Reshaping a nanobody against a glutaredoxin

The surface this nanobody covers on glutaredoxin from a Spirochaetales bacterium is a patch of loops and helices, where aromatic and aliphatic side chains lie alongside positively charged lysines and an arginine. Every structure here is modeled, and every statement about binding is a prediction drawn from those models rather than a measurement.

The target sequence is MFEQVEFTAVPGTKTEHDIAILALSTCGFCKRGMEFLQAQHFAYRFIYLDLIPPELKQKVKEEFKAKFQSSLSYPALVLDRQKMTIGFIKRQWEELLGISTEEIPEVLPSDGTEVD

The starting nanobody is QVQLQESGGGLVQAGGSLRLSCAASGTISSNDQMGWYRQAPGKERELVAGITGGNNTDYADSVKSRFTISRDNAKNTVYLQMNSLKPEDTAVYYCAAIIISDDDKEYWGQGTQVTVSS

Structure prediction before any mutation:
Amino acid sequence: MFEQVEFTAVPGTKTEHDIAILALSTCGFCKRGMEFLQAQHFAYRFIYLDLIPPELKQKVKEEFKAKFQSSLSYPALVLDRQKMTIGFIKRQWEELLGISTEEIPEVLPSDGTEVD
Amino acid sequence: QVQLQESGGGLVQAGGSLRLSCAASGTISSNDQMGWYRQAPGKERELVAGITGGNNTDYADSVKSRFTISRDNAKNTVYLQMNSLKPEDTAVYYCAAIIISDDDKEYWGQGTQVTVSS
């Protein structure tokens, strides 16, 4: 999937997953998403689709739509070539990546009660 | 094909509020991305708030809970409600859009100055 284009690899200590980011070089959401991955120590790869030949960009958009039945928008996180999410929405990225979506301090045993 | 026009900037005292508007000419679909960026003197332009398809929003940590982005599709307008303003919020604020149907082209407004005095 996306074999016709060259991604830029970013190292990280968490290498269990193939994390591919489809991005635009001027997209602030894309930068925020990649900063989140770096802060979480994930290895990932990204491509700026605005910086490659238009015919290759179009092929990527077509493959994305064929695989996921959704139009590409940015950033797109593709996990293990099988799952995806569009837009940088921190909670959705945490869920997809298997990260805890709550700050649950293991040293605080009595925080199970909510007051509204 | 899309033109963006910001309004609503100005001078405000710390703790005050402003509402920025970005009126778009041309078609903006719910799948297009829109956002507000700011640039203070001597600093890089940074994303402040964005809205992606389906009204999903995101915010810079420095403005979270104080700023709210919203869309009015009937008026083809994006808003930034800025509350509890601080002097460090002083910047030129730019509206930007990424138009998926126009080959992901990025459009920018000309900017509106926000100045927060202490």
């Amino acid at each position: 999937m996306f074999e016709q284009v060259e991604f830029t690899a970013v190292p990280g200590t968490k290498t269990e997953h193939d994390i591919a980011i489809l991005a635009l070089s001027t997209c602030g959401f894309c930068k925020r998403g990649m900063e989140f991955l770096q802060a979480q120590h994930f290895a990932y790869r990204f491509i700026y689709l605005d910086l490659i030949p238009p015919e290759l960009k179009q092929k990527v958009k077509e493959e994305f739509k064929a695989k996921f039945q959704s139009s590409l928008s940015y950033p797109a996180l593709v996990l293990d070539r099988q799952k995806m999410t569009i837009g940088f929405i921190k909670r959705q990225w945490e869920e997809l990546l298997g990260i805890s979506t709550e700050e649950i301090p293991e040293v605080l045993p009595s925080d199970g009660t909510e007051v509204d | 094909q899309v033109q963006l026009q910001e309004s609503g900037g100005g001078l405000v005292q710390a703790g005050g509020s402003l509402r920025l508007s970005c009126a778009a000419s041309g078609t903006i679909s719910s799948n297009d991305q829109m956002g507000w960026y700011r640039q203070a003197p001597g600093k890089e332009r940074e994303l402040v708030a964005g809205i992606t398809g389906g009204n999903n929003t995101d915010y810079a940590d420095s403005v979270k809970s104080r700023f709210t982005i919203s869309r009015d599709n009937a008026k083809n307008t994006v808003y930034l409600q800025m509350n509890s303003l601080k002097p460090e919020d002083t910047a030129v604020y730019y509206c930007a859009a990424i138009i998926i149907s126009d080959d992901d082209k990025e459009y920018w407004g000309q900017g509106t100055q926000v100045t927060v005095s202490s």

Residues are numbered sequentially along each chain, not by an antibody scheme. Each variant is made from the template, meaning the best design so far, and compared with it.

Does phenylalanine in place of Asp104, in the binder's CDR3 loop, undermine what the template does well? Yes, predicted binding falls sharply. The aspartate forms salt bridges with target Lys57 and Lys61, rests against Leu24 and Tyr74, and hydrogen bonds to that tyrosine. Phenylalanine offers neither charge nor hydrogen bonding, which probably explains why the variant finds no reliable pose.

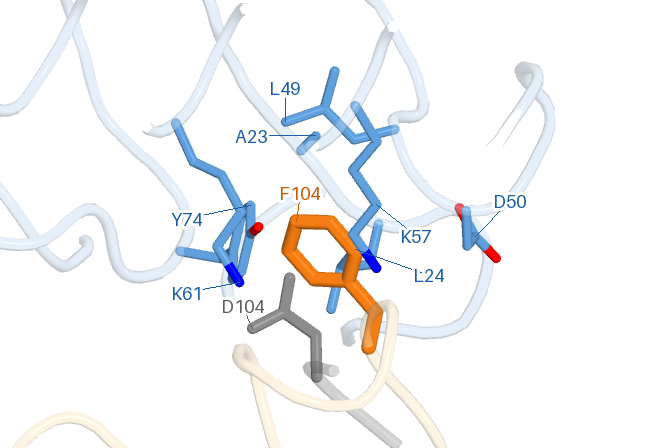
Phenylalanine in place of Asp104, laid onto the template's pose near target Lys57, Lys61 and Tyr74, with the old side chain gray, the new one orange and target residues blue. Each close-up shows one of several predicted models, with close polar atoms joined by dashes; a bond that most other predictions lack is treated as absent in the text.

Gain, loss or no change from leucines in place of Asn31 and Gln33 in CDR1? A predicted loss. Asn31 only grazes target Ser73, but Gln33 hydrogen bonds to that serine and to the backbone of target Tyr74. Leucine side chains cannot make such bonds, a plausible cost, though the pose is uncertain and the swaps are not separated.

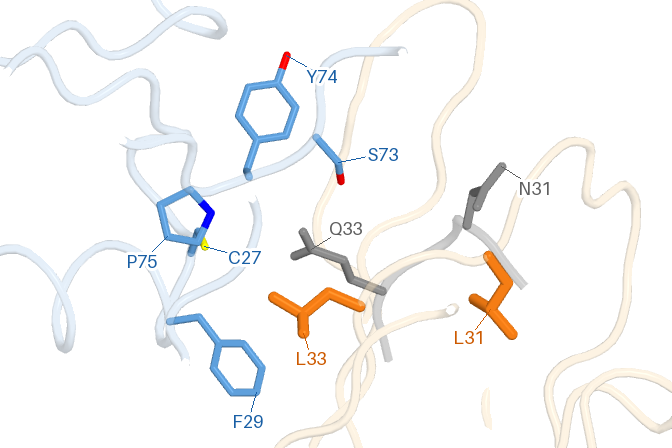
Leucines in place of Asn31 and Gln33, near target Phe29, Ser73 and Tyr74.

Would you expect tighter or looser binding with glutamate in place of Gln33 and tyrosine in place of CDR2's Asn56? Looser, by prediction. Glutamate resembles glutamine in shape but lacks its hydrogen bond donor, and it gives up the bonds to target Ser73 and Tyr74, merely brushing Cys27. The new tyrosine lies against target Ile89 as the asparagine does, so position 33 is the likelier cause.

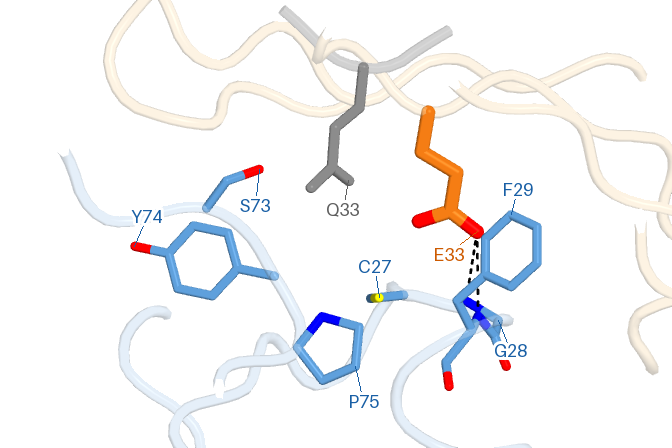
Glutamate in place of Gln33, near target Cys27, Ser73 and Tyr74.

Is affinity enhanced by proline in place of CDR2's Asp58 and glutamate in place of Asp104? No, modeled affinity is greatly diminished, and no dependable pose emerges. In the template, Asp58 touches target Phe29 and pairs with Arg32. Proline may distort the backbone there, while glutamate may carry its charge too far out to suit the target's lysines.

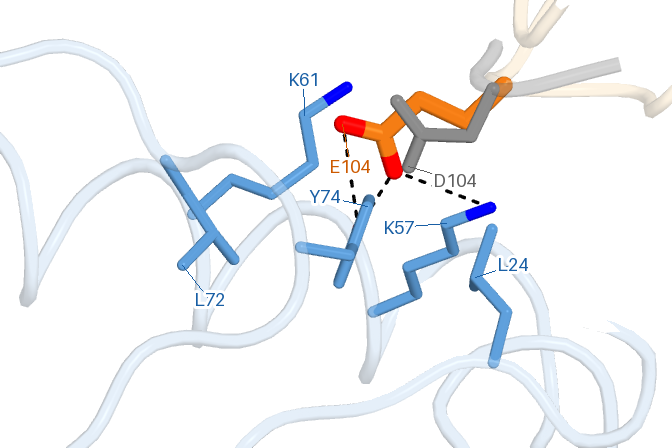
Glutamate in place of Asp104, near target Lys57, Lys61 and Tyr74.

Do tyrosine in place of Asn56 and phenylalanine in place of CDR3's Ile100 undermine the template? No, the variant is predicted to keep pace. In a shifted pose, the tyrosine reaches beyond target Ile89 to Phe29 and Phe88 and bonds to the backbones of Phe88 and Lys90. The new phenylalanine keeps the contacts with target Ser73 and Tyr74. However, binder Leu47 leaves target Phe29 and binder Ile98 leaves target Leu24, perhaps canceling the gains. The template stays.

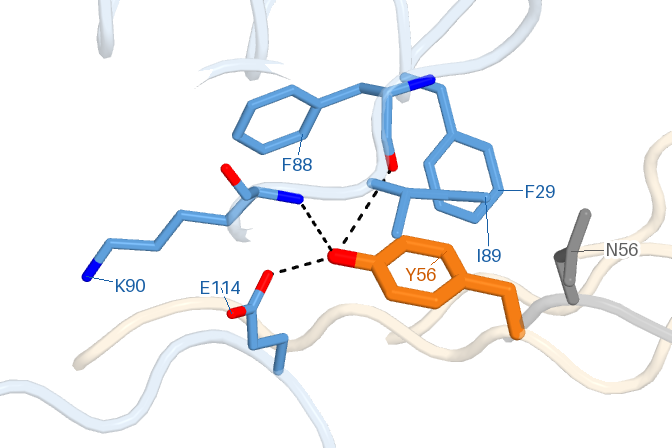
Tyrosine in place of Asn56, near target Phe29, Phe88, Ile89 and Lys90.

Is tyrosine in place of CDR3's Asp103 a gain, a loss or neither? A computed loss, with no trustworthy pose. The aspartate holds target Lys57 through both a backbone hydrogen bond and a salt bridge. A neutral ring cannot supply the salt bridge, which suggests that the charge pairing matters.

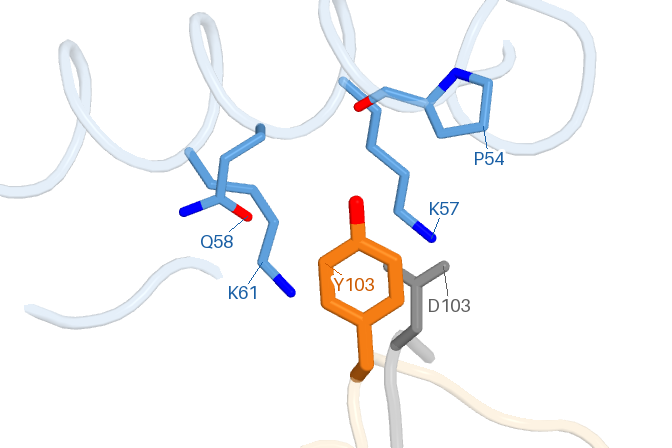
Tyrosine in place of Asp103, near target Lys57, Gln58 and Lys61.

Does the binder hold more tightly or more loosely with phenylalanine in place of CDR2's Tyr59 and leucine in place of CDR3's Glu106? More tightly, the model predicts. Position 59 bonds to target Arg32 through its backbone, and that bond survives removal of the hydroxyl. Leucine settles against target Thr26, which the glutamate hardly reaches. Nonpolar contact with threonine's methyl group could explain the gain, although neither swap is tested alone. Both enter the template.

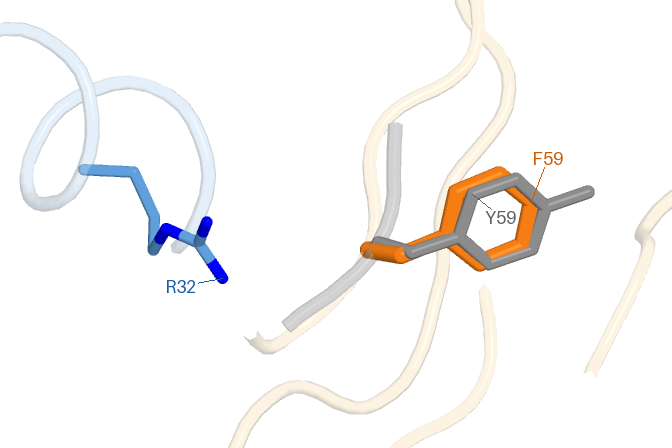
Phenylalanine in place of Tyr59, beside target Arg32.

Does a variant with tryptophan in place of Asp58 and arginine in place of CDR3's Ile98 show enhanced affinity? No, expected affinity is far lower, and the pose is unresolved. Ile98 covers target Leu24 and Cys27, a nonpolar spot that probably receives a charge poorly. Tryptophan may also be too bulky beside target Phe29 and Arg32.

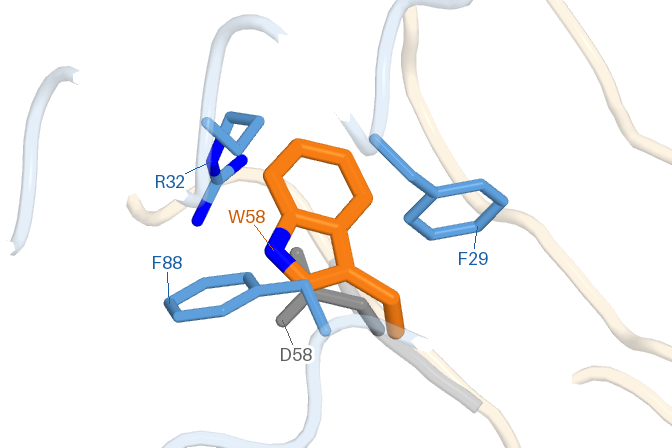
Tryptophan in place of Asp58, laid onto the template's pose near target Phe29, Arg32 and Phe88.

Is the template undermined by alanine in place of CDR2's Thr52 and leucine in place of Asp104? Yes, severely in the prediction, which yields no settled pose. Alanine has less surface than threonine to offer target Phe29. Leucine is close to aspartate in size but cannot pair with target Lys57 and Lys61, so the result fits the earlier losses involving position 104.

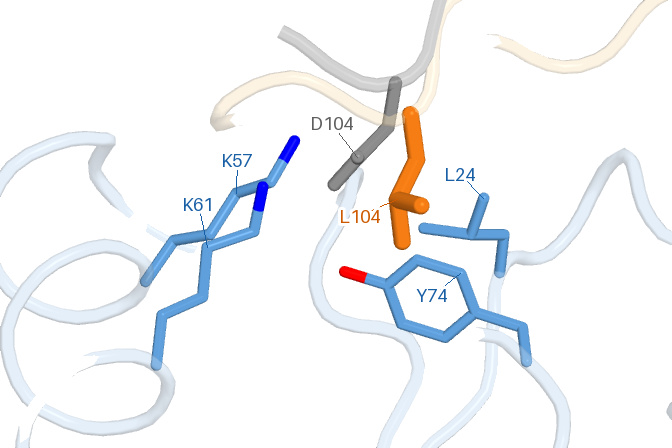
Leucine in place of Asp104, laid onto the template's pose near target Leu24, Lys57, Lys61 and Tyr74.

Gain, loss or no change from tryptophan in place of Gln33 and tyrosine in place of Leu106? A large predicted loss. In this template, Gln33 touches target Phe29 and bonds to the backbone of Tyr74, while binder Leu106 meets target Thr26. Bigger rings may crowd either site, but without a credible pose the cause stays open.

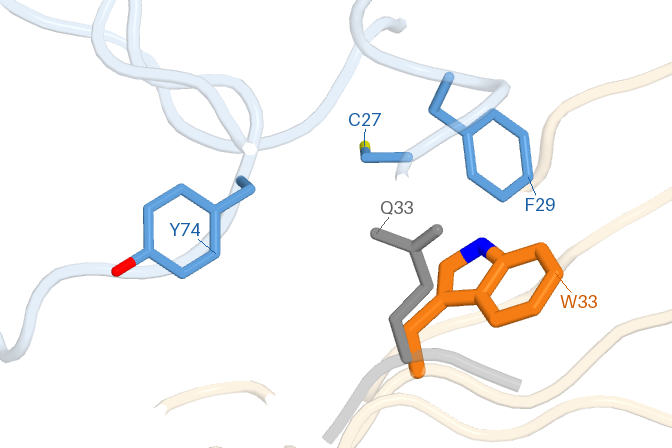
Tryptophan in place of Gln33, laid onto the template's pose near target Cys27, Phe29 and Tyr74.

Can you tell whether leucine in place of CDR2's Ile51 tightens or loosens binding? It tightens predicted binding. Either side chain only skims target Phe29, so direct contact does not explain the result. Framework Leu47 of the binder gains a backbone hydrogen bond to target Arg32, hinting at an indirect effect. Leu51 joins the template.

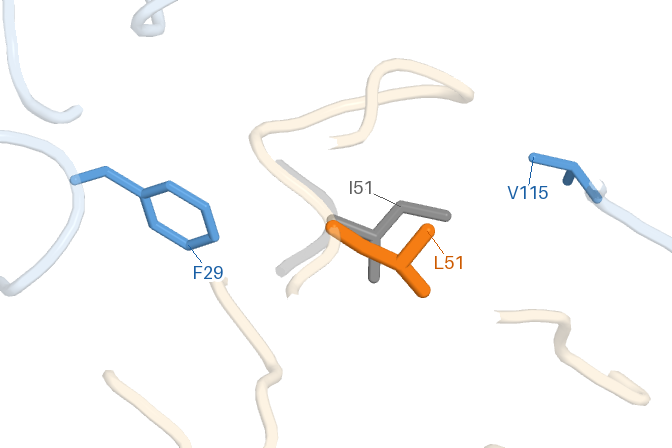
Leucine in place of Ile51, with target Phe29 and Val115.

Do isoleucine in place of Thr52 and leucine in place of Ile98 enhance affinity? No, computed affinity is diminished. Position 52 adds target Gly87 to its contact with Phe29, while position 98 keeps target Leu24 but loses Cys27. Farther along CDR3, Ser101 gains a backbone bond to target Lys61, but binder Asp103 loses its salt bridge to target Lys57, apparently a poor trade.

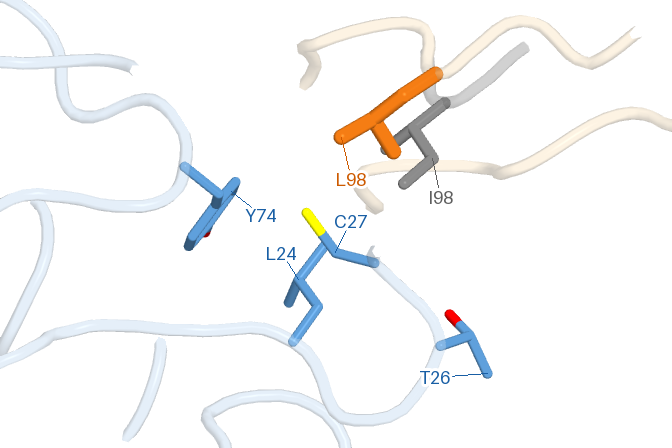
Leucine in place of Ile98, near target Leu24, Thr26 and Cys27.

Does tyrosine in place of Phe59, together with leucine in place of Ile98, undermine the template? Yes, modeled binding weakens. The restored tyrosine keeps the backbone bond to target Arg32, and the leucine exchanges target Cys27 for Tyr74. Binder Asp103 loses its links to target Lys57, and binder Asn31 its backbone bond to target Ser73. Moving the side chain's branch point at position 98 may displace the loop.

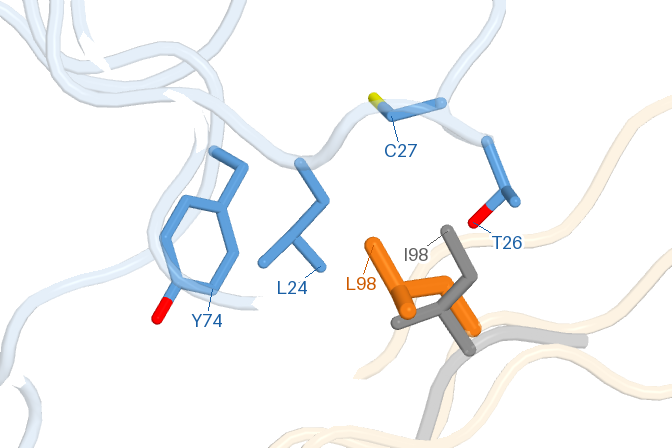
Leucine in place of Ile98, near target Leu24, Cys27 and Tyr74.

Does glutamate in place of Asp103 bring a gain, a loss or no change? A predicted loss. The backbone bond to target Lys57 remains, but the salt bridge disappears even though the charge is the same. This lone swap suggests that the acid also needs aspartate's shorter reach.

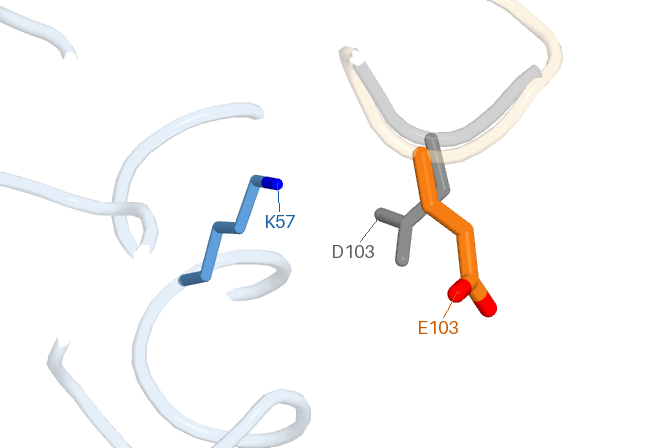
Glutamate in place of Asp103, beside target Lys57.

Would you expect a tighter or looser hold from leucine in place of Ile98 and asparagine in place of Ile100? Looser, as modeled. Ile100 lies against target Ser73 and Tyr74, whereas the polar asparagine finds no lasting contact, and the pose shifts. Leu98 again trades target Cys27 for Tyr74. Every variant carrying this leucine loses binder Asp103's salt bridge, which implicates the swap without isolating it.

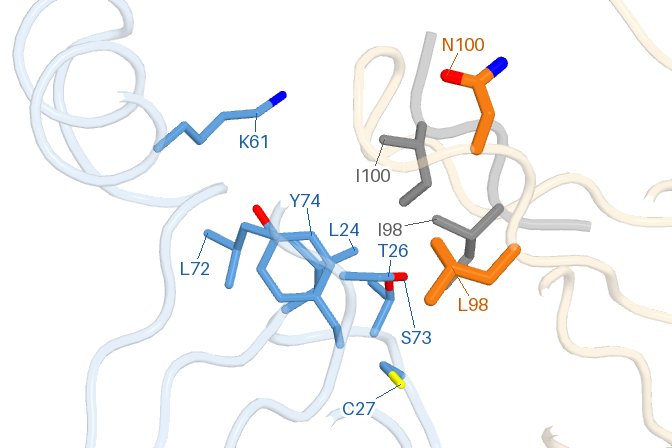
Leucine in place of Ile98 and asparagine in place of Ile100, near target Leu24, Cys27, Ser73 and Tyr74.

Is affinity enhanced by arginine in place of Thr52 and leucine in place of Asp58? Yes, predicted affinity is greatly enhanced. The long arginine keeps contact with target Phe29, reaches Gly87, and hydrogen bonds to Ser73 and the backbone of Tyr74. Leucine gives up the salt bridge to target Arg32 but nestles against Gly28, Phe29 and Arg32 itself, whose hydrocarbon stem can suit a nonpolar neighbor.

The pose shifts as well. Binder Asn56 now touches target Phe29 and bonds to the backbone of Phe88, while framework Tyr37 and Leu47 lose their hydrogen bonds to the target. The new CDR2 contacts seem to outweigh those losses. The credit belongs to the pair, and both swaps enter the template.

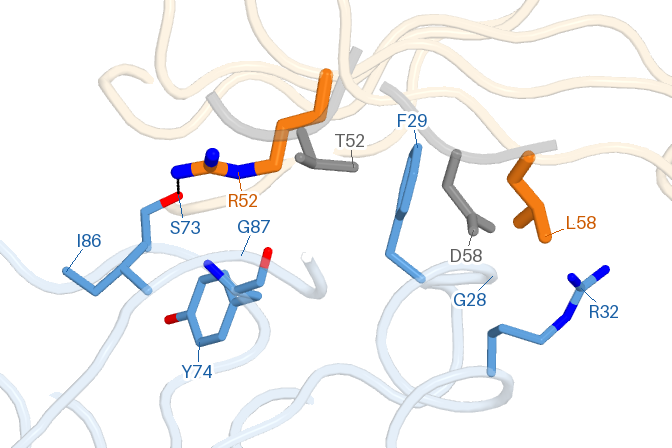
Arginine in place of Thr52 and leucine in place of Asp58, near target Phe29, Arg32, Ser73, Tyr74 and Gly87.

Do asparagine in place of Leu51 and tyrosine in place of Asp104 undermine the template? Yes, computed binding drops steeply, leaving no convincing pose. Tyrosine can hydrogen bond but cannot replace the salt bridges to target Lys57 and Lys61. Leu51 scarcely meets the target, so any harm from asparagine may arise within the nanobody.

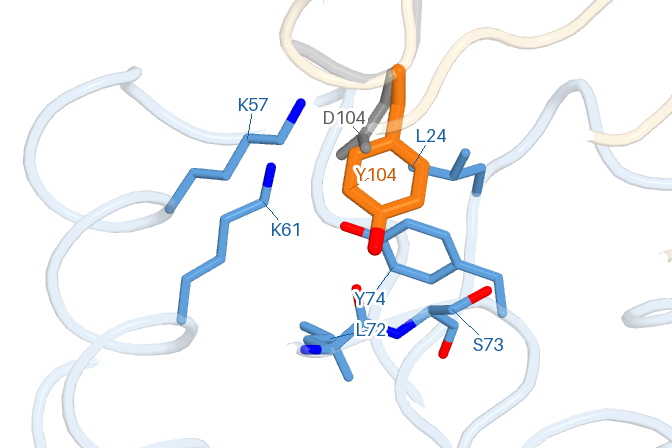
Tyrosine in place of Asp104, laid onto the template's pose near target Lys57, Lys61 and Tyr74.

Gain, loss or no change from phenylalanine in place of Leu58 and valine in place of Ile98? A large predicted loss. Phenylalanine still meets target Gly28, Phe29 and Arg32, but the shorter valine only grazes target Leu24 and Thr26, where isoleucine sits against Thr26 and Cys27. Binder Arg52 also loses target Ser73 and Gly87, and binder Phe59 loses its bond to target Arg32. Extra bulk at one site, too little at the other, or both may unseat the binder.

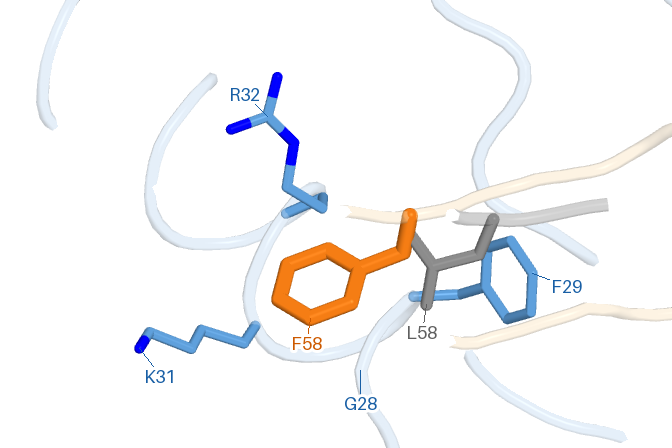
Phenylalanine in place of Leu58, near target Gly28, Phe29, Lys31 and Arg32.

The best design overall carries Leu51, Arg52, Leu58, Phe59 and Leu106. Its interface is modeled with confidence, and it is predicted to bind far better than the starting nanobody.

Its sequence is QVQLQESGGGLVQAGGSLRLSCAASGTISSNDQMGWYRQAPGKERELVAGLRGGNNTLFADSVKSRFTISRDNAKNTVYLQMNSLKPEDTAVYYCAAIIISDDDKLYWGQGTQVTVSS

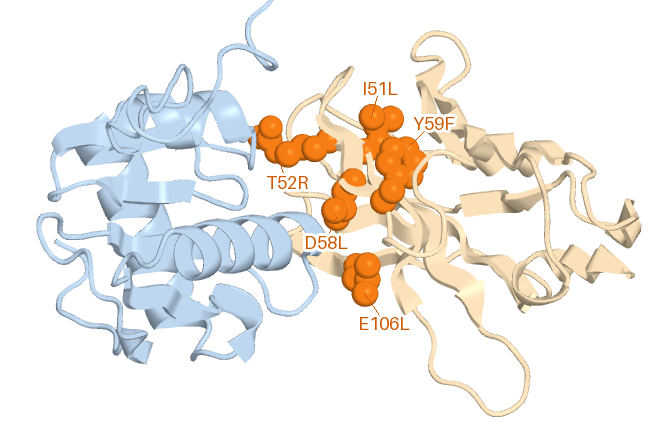
The whole final complex, with the target pale blue, the binder pale orange and the side chains that differ from the start as orange spheres.

What, then, does this target want from a binder? In CDR3, the predictions favor short acids at 103 and 104, facing target Lys57 and Lys61. They also favor aliphatic side chains nearby: isoleucine at 98 against target Thr26 and Cys27, isoleucine at 100 against target Tyr74, and leucine at 106 against target Thr26, adopted together with binder Phe59. Around target Phe29, they favor glutamine at 33 and arginine at 52 for hydrogen bonds to the target's Ser73 and Tyr74 loop, with leucine at 58 against target Arg32 and leucine at 51 in a seemingly indirect role.

The predictions argue against replacing either CDR3 aspartate of that pair, even with glutamate. Less firmly, because those swaps come with partners, they also argue against replacing Gln33, reshaping or charging Ile98, and putting proline or an aromatic ring at 58.